The target was a fragment of a RecQ-family helicase, UniProt accession Q9FT69. The site in question spanned the face of a helix, a short strand and the neighbouring loops, where exposed leucines lay among polar groups. The binder was a nanobody (VHH).

Target sequence: LSTWVAHKDCLVLAATGSGKSLCFQIPALLTGKVVVVISPLISLMHDQCLKLSRHKVSACFLGSGQLDNCIEEKAMQGMYQIIYVCPETVVRLIKPLQKLAKTHGIALFAIDEAHCVSKWGHDFRPHYRKLSVLRENFCASNLEFLEYDVPIMALTATATVNVQEDILESLHLSKET

Starting nanobody: QLQLVETGGGLVKPGGSLRLSCVVSGFTFSHYAMAWVRQAPGKELEWVSGISPSGGRIYYKDSVKGRFTISTDNAKNTLYLQMSSLKPEDTAVYYCARYSRDWTYTMFDYWGQGTQVTVSS

Modelled complex:
Amino acid sequence: LSTWVAHKDCLVLAATGSGKSLCFQIPALLTGKVVVVISPLISLMHDQCLKLSRHKVSACFLGSGQLDNCIEEKAMQGMYQIIYVCPETVVRLIKPLQKLAKTHGIALFAIDEAHCVSKWGHDFRPHYRKLSVLRENFCASNLEFLEYDVPIMALTATATVNVQEDILESLHLSKET
Amino acid sequence: QLQLVETGGGLVKPGGSLRLSCVVSGFTFSHYAMAWVRQAPGKELEWVSGISPSGGRIYYKDSVKGRFTISTDNAKNTLYLQMSSLKPEDTAVYYCARYSRDWTYTMFDYWGQGTQVTVSS
């Protein structure tokens, strides 16, 4: 999407199976920087990593459901281009991720299933409402090594106007998508 | 040679139970995390459950939690999936798979041939 090239946040509304995940996968491939993807379910993260593995894209997930303690260390050393993480886990990893942004760069944060932030949506998840910390901790005003804020890409297949507005407000995203 | 062999599949009515087994050979079973992955006709591969090498950490897909139990028997080099309260949507080929220790190249480095589970009235 042209929005992340301009270093801006965006909200992506795309049907399931329409290639929504390509929106965050292509920036990782084009820039060589890490993309961090927030996902609500262990099973979704497993399935996404399995799919990427079959296409020879290096990816992992971190947090609950990870059975190998060494994967987190390798991820923070920049070994994986795409890192999936549960919403509750990304809050714990803010400081390591800031270090990763300094050493290898983070092209964007993708918040998949962003409708989970909204009580008006069909799949509300309270930990999603804490994801505004990403804007606060990855902005150029707070990290001297950043030339631009790390863009936040919110993605959902379904969202009413009320849900879309709740997503933008809760995650502190600009309305210029 | 490294082998993963699943057995225990079959036809069962809704609400029924099956126990899948995966007998492994050719590697030190207690050193690797293992998973069950399934594929329904015309669908993508779907992770079902995973278990740590020690058996101390176990995770399930939400839709099977409370109905399926993953376990291991290190003395027999066997991975199990006890399935109960089976539903038609559980119909799939079930594979056992071994997690790679280096996800840079692949998430699962060895797969069994699969066993068919069919749930219908």

Every structure and binding outcome described here was computed, and none was measured. Residues are numbered sequentially along each chain, not by an antibody scheme.

In the starting model, the nanobody's framework residues L45, W47 and W111 lay along the target helix running from I42 to R54. From CDR3, M107 and F108 joined them around target L50, while Y99 and T106 formed hydrogen bonds to target H46 and S53, respectively. The binder's W103 rested against target C60, F61, Q66, I71 and Y80, and its A33, R57, Y59 and Y99 surrounded target L67. Each step made substitutions in the working design, the best sequence up to that point, and was judged against it.

The first step, Y105E in CDR3, left predicted binding about the same. The tyrosine had only grazed target S53, and the glutamate did likewise, although the adjacent binder residue T104 settled against target M79 and Y80. With so little contact at position 105, there was probably little to lose by trading a ring for an acid. The starting sequence was retained.

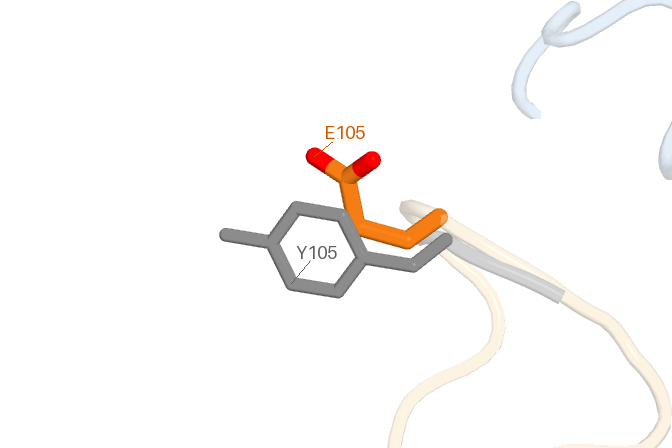
Y105E is shown with the old side chain in gray and the new one in orange; target residues, blue in close-ups, are too distant to be drawn here. Each close-up shows one of several predicted models, with close polar atoms joined by dashes; the text counts only contacts that most of the models share.

Next came S54G+R101K+Y105R, which was predicted to bind neither better nor worse and was set aside. Position 54 in CDR2 had no lasting contact with the target as either serine or glycine. In CDR3, a backbone hydrogen bond between R101 and target K74 gave way to glancing contacts of K101 with target D68 and K74, while R105 just reached target S53. Binder T104 again met target M79 and Y80, but Y59 lost its contact with target S64.

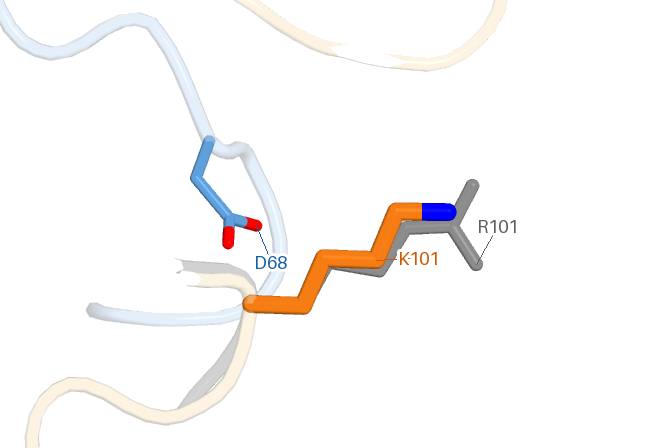
The R101K substitution is shown with target D68.

With R101K+Y105N, the nanobody was predicted to bind slightly worse, so the starting sequence remained the working design. Here K101 preserved the backbone hydrogen bond to target K74, N105 brushed target S53 as the tyrosine had, and T104 gained the same packing as before. These contacts did not account for the small decline.

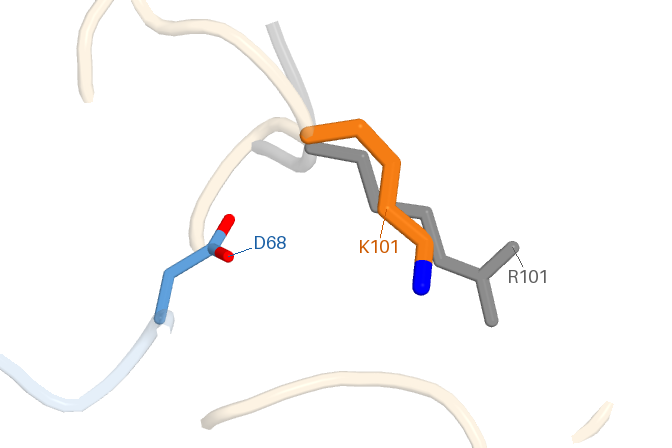
Binder position 101, changed by R101K, appears beside target D68.

R101K+Y105R was predicted to bind better and became the working design. K101 lay lightly against target D68 and K74 without the old hydrogen bond, and R105 skimmed target S53. Binder T104 gained contact with target M79 and Y80, while Y59 parted from target S64.

These were the same contact changes as in the second step, which differed only by S54G. The glycine thus seemed to have cancelled the benefit, perhaps by making CDR2 more flexible. Comparison with the third step favored arginine over asparagine at position 105 when K101 was present, though no close contact showed why.

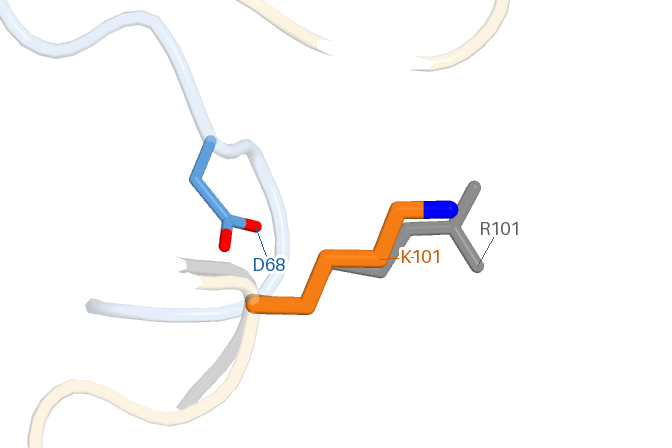
Target D68 is drawn alongside the old and new side chains of R101K.

Predicted binding grew worse with A33H in CDR1, and the substitution was dropped. The alanine's methyl group had rested against target L67; histidine kept that contact and extended to target D68. Touching more of the target was therefore no assurance of improvement. The ring may have been too bulky for the space beside this loop, or may have shielded the aspartate from water without offering a hydrogen bond in return.

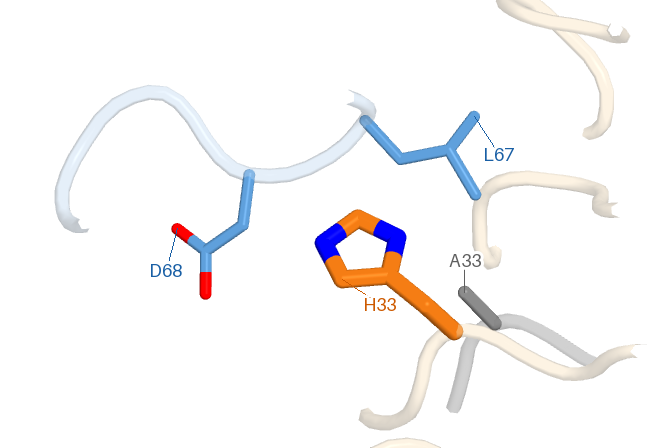
A33H is shown with target L67 and D68.

The sixth step, H31S+A33N+G50T, gave a nanobody predicted to bind better, and all three substitutions were carried forward. Position 31 in CDR1 stayed clear of the target. N33 lay against target L67 as alanine had, without extending to D68, and in CDR2 the threonine packed against L67 where glycine had hardly reached it.

Closer enclosure of the leucine was a plausible source of the gain, although no single substitution could be credited. The improvement came despite the loss of hydrogen bonds from binder W47 to target H46, and from binder R57 to target N69 and the L67 backbone.

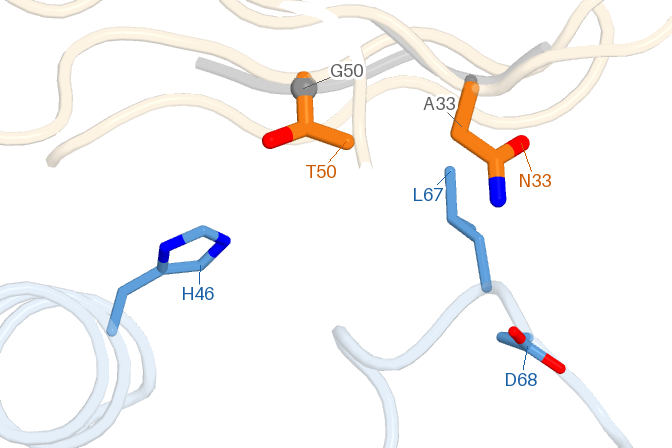
A33N and G50T are shown among target H46, L67 and D68.

N33Q+T50S was predicted to bind worse and was not kept. Longer than asparagine by a methylene group, the glutamine still touched target L67, but also hydrogen-bonded to its backbone and pressed against target D68. The serine exchanged threonine's packing for faint contact with target H46 and L67, and binder K61 came to rest on target S43. Either substitution could have contributed, but the resemblance to A33H suggested that a side chain at position 33 long enough to lean on D68 fitted poorly.

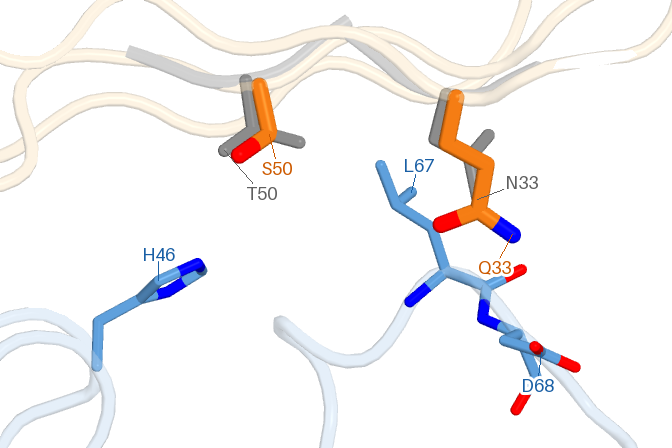
N33Q and T50S appear with target H46, L67 and D68.

T50D alone also made predicted binding worse, and threonine stayed. The aspartate maintained contact with target L67 and formed a hydrogen bond to target H46, while binder R57 recovered its bonds to target N69 and the L67 backbone. However, binder Y99 and M107 no longer packed against H46, and W47 drew away from target I42. The new polar bonds apparently did not repay the lost packing and the likely cost of removing water from a carboxylate next to a leucine.

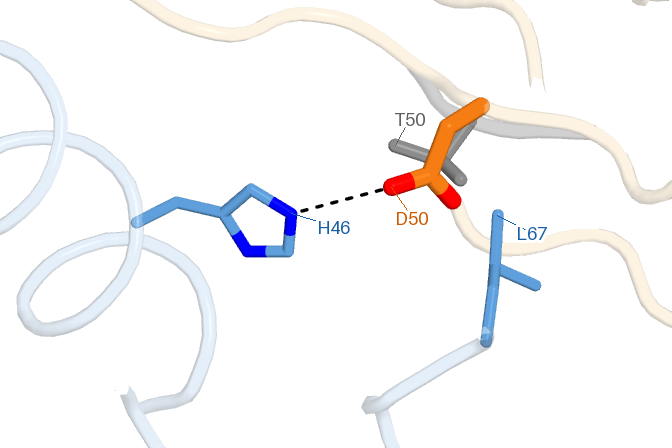
T50D is shown with target H46 and L67.

S31K+T50S made no appreciable difference to predicted binding, and the working design stood. Lysine at position 31 found no steady partner, just as serine had found none. Without threonine's methyl group, S50 only brushed target H46 and L67. Binder R57 regained its hydrogen bond to the L67 backbone while W47 lost contact with target I42, changes that may have roughly balanced.

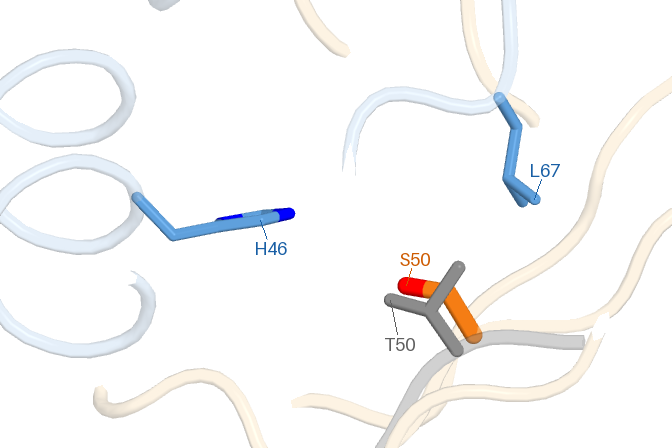
The T50S substitution is drawn beside target H46 and L67.

After W103K+T106L in CDR3, the nanobody was predicted to bind far worse, and the pair was discarded. W103 had covered a largely hydrophobic patch made of target C60, F61, I71 and Y80, and T106 had hydrogen-bonded to target S53. The variant could not be placed reliably on the target, so its new contacts were unknown. A flexible, charged lysine is a poor replacement for a broad indole ring, and leucine has no hydroxyl to offer a serine. Either loss, or both, could have undone the interface.

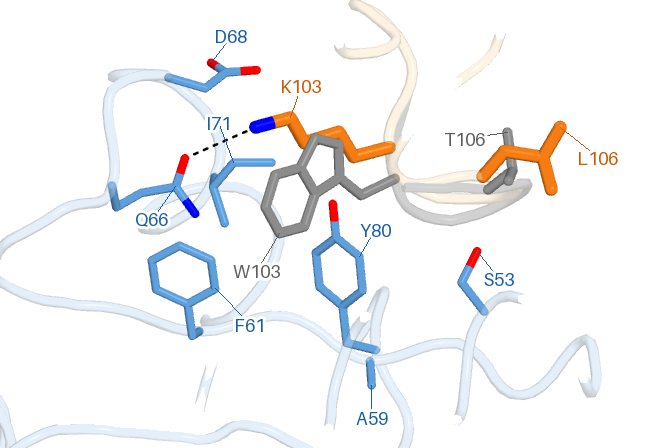
W103K and T106L are shown with target S53, A59, F61, Q66, D68, I71 and Y80.

The eleventh step combined S31R+T50S+K65Q, and the result, predicted to bind better, became the working design. Neither position 31 nor framework position 65 engaged the target before or after. S50 again made only light contact with target H46 and L67, and binder R57 again recovered its bond to the L67 backbone. Unlike in the ninth step, W47 held on to target I42. That difference may have mattered, but the contacts did not reveal which substitution was responsible.

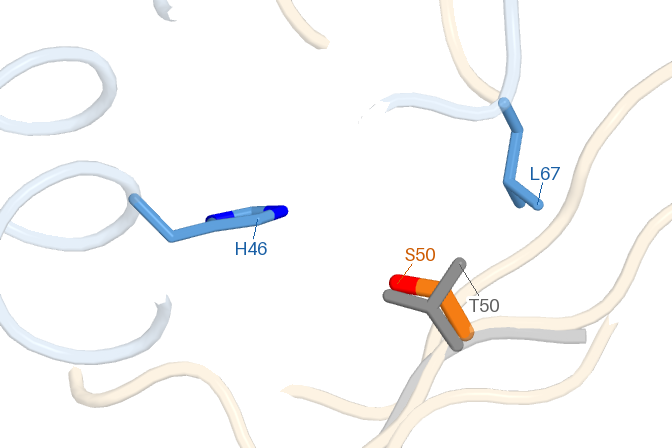
Target H46 and L67 accompany the old and new side chains of T50S.

Reversing two of those substitutions with R31S+Q65K left predicted binding essentially level, and the working design kept R31 and Q65. Both positions remained without stable target contacts. Since this variant retained only T50S from the preceding step, it pointed to the serine as the useful change. The inference was tentative, because T50S had brought no gain alongside S31K.

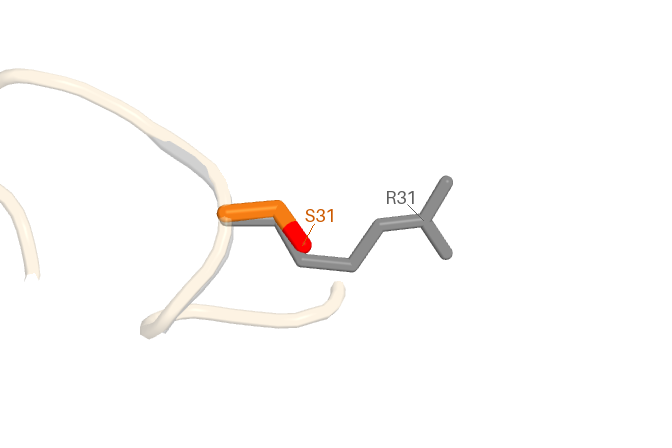
R31S is shown with no target residue near enough to be drawn.

The nanobody carrying R105K was predicted to bind about as well as the working design, which kept its arginine. By this stage R105 had no persistent contact with the target, and lysine acquired none. The exchange preserved a long, positively charged side chain, so the guanidinium group itself appeared to be dispensable.

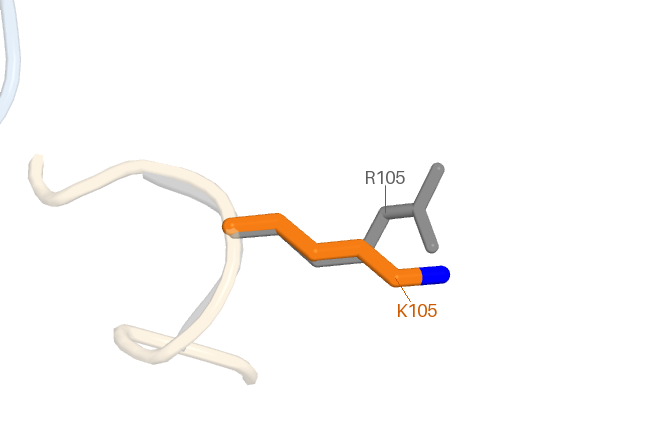
R105K appears alone, with the target too far away to be drawn.

S50N likewise had little effect on predicted binding and was not adopted. Where serine had only skirted target H46 and L67, asparagine packed against L67 and formed a hydrogen bond to the backbone of target G65. In the framework, E44 gained a salt bridge to target R54, but L45 lost its packing against that arginine and W47 lost target I42. As with T50D, added polar bonds came with reduced packing along the helix, though a neutral amide was probably easier to accommodate than a charge.

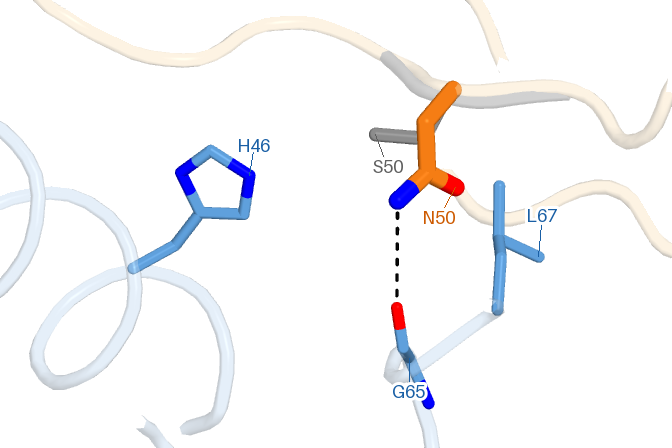
S50N is shown with target H46, G65 and L67.

Predicted binding was again about unchanged with R31S+A35S+Q65K, and the working design was left as it was. None of these positions made steady contact with the target in either form. The variant differed from that of the twelfth step only by A35S in CDR1, suggesting that an added hydroxyl there was tolerated but offered nothing.

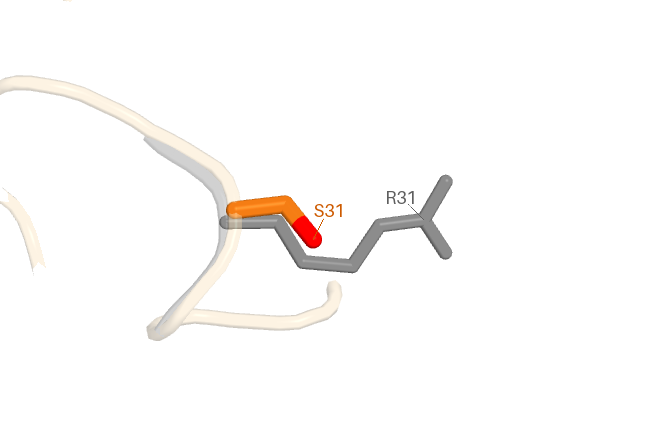
The R31S substitution is drawn without target residues, none being close enough.

The best design overall was the one reached in the eleventh step, which carried H31R+A33N+G50S+K65Q+R101K+Y105R relative to the start. It was predicted to bind far better than the starting nanobody, although confidence in its modelled interface was only moderate.

Final nanobody: QLQLVETGGGLVKPGGSLRLSCVVSGFTFSRYNMAWVRQAPGKELEWVSSISPSGGRIYYKDSVQGRFTISTDNAKNTLYLQMSSLKPEDTAVYYCARYSKDWTRTMFDYWGQGTQVTVSS

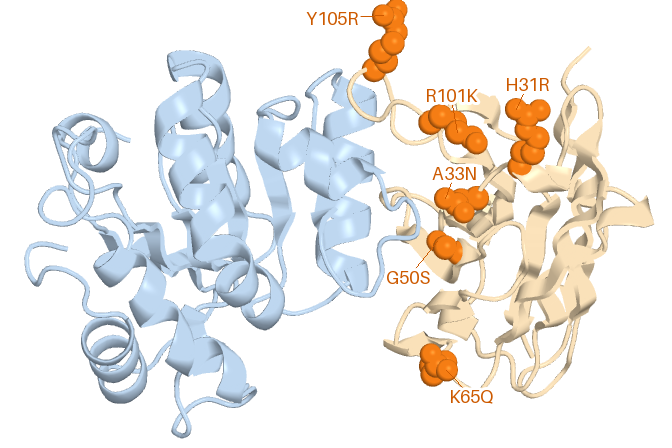
The whole final complex is shown with the target in pale blue, the binder in pale orange and the side chains that differ from the start as orange spheres.

For this target, the predictions favored a binder that kept large nonpolar side chains along the helix: W47 against target I42, S43 and H46, and L45, M107, F108 and W111 around target L50. Binder Y99 hydrogen-bonded to target H46, R57 and Y59 held the loop around target L67, and T104 rested on target M79 and Y80. These roles were read from the models, as the positions were never varied. The aromatic W103 on the hydrophobic patch and the hydroxyl of T106 at target S53 were best preserved, since replacing them together caused the largest predicted loss.

Beside target L67, the predictions favored compact, uncharged side chains: asparagine at binder position 33, and serine or asparagine at 50, with threonine also serviceable. At the edge of the interface they favored lysine at 101 together with arginine or lysine at 105, and serine over glycine at 54, while positions 31, 35 and 65 appeared to matter little. The choices to avoid were longer side chains at 33 that reached target D68, an acid at 50, and extra hydrogen bonds obtained at the expense of packing on the helix.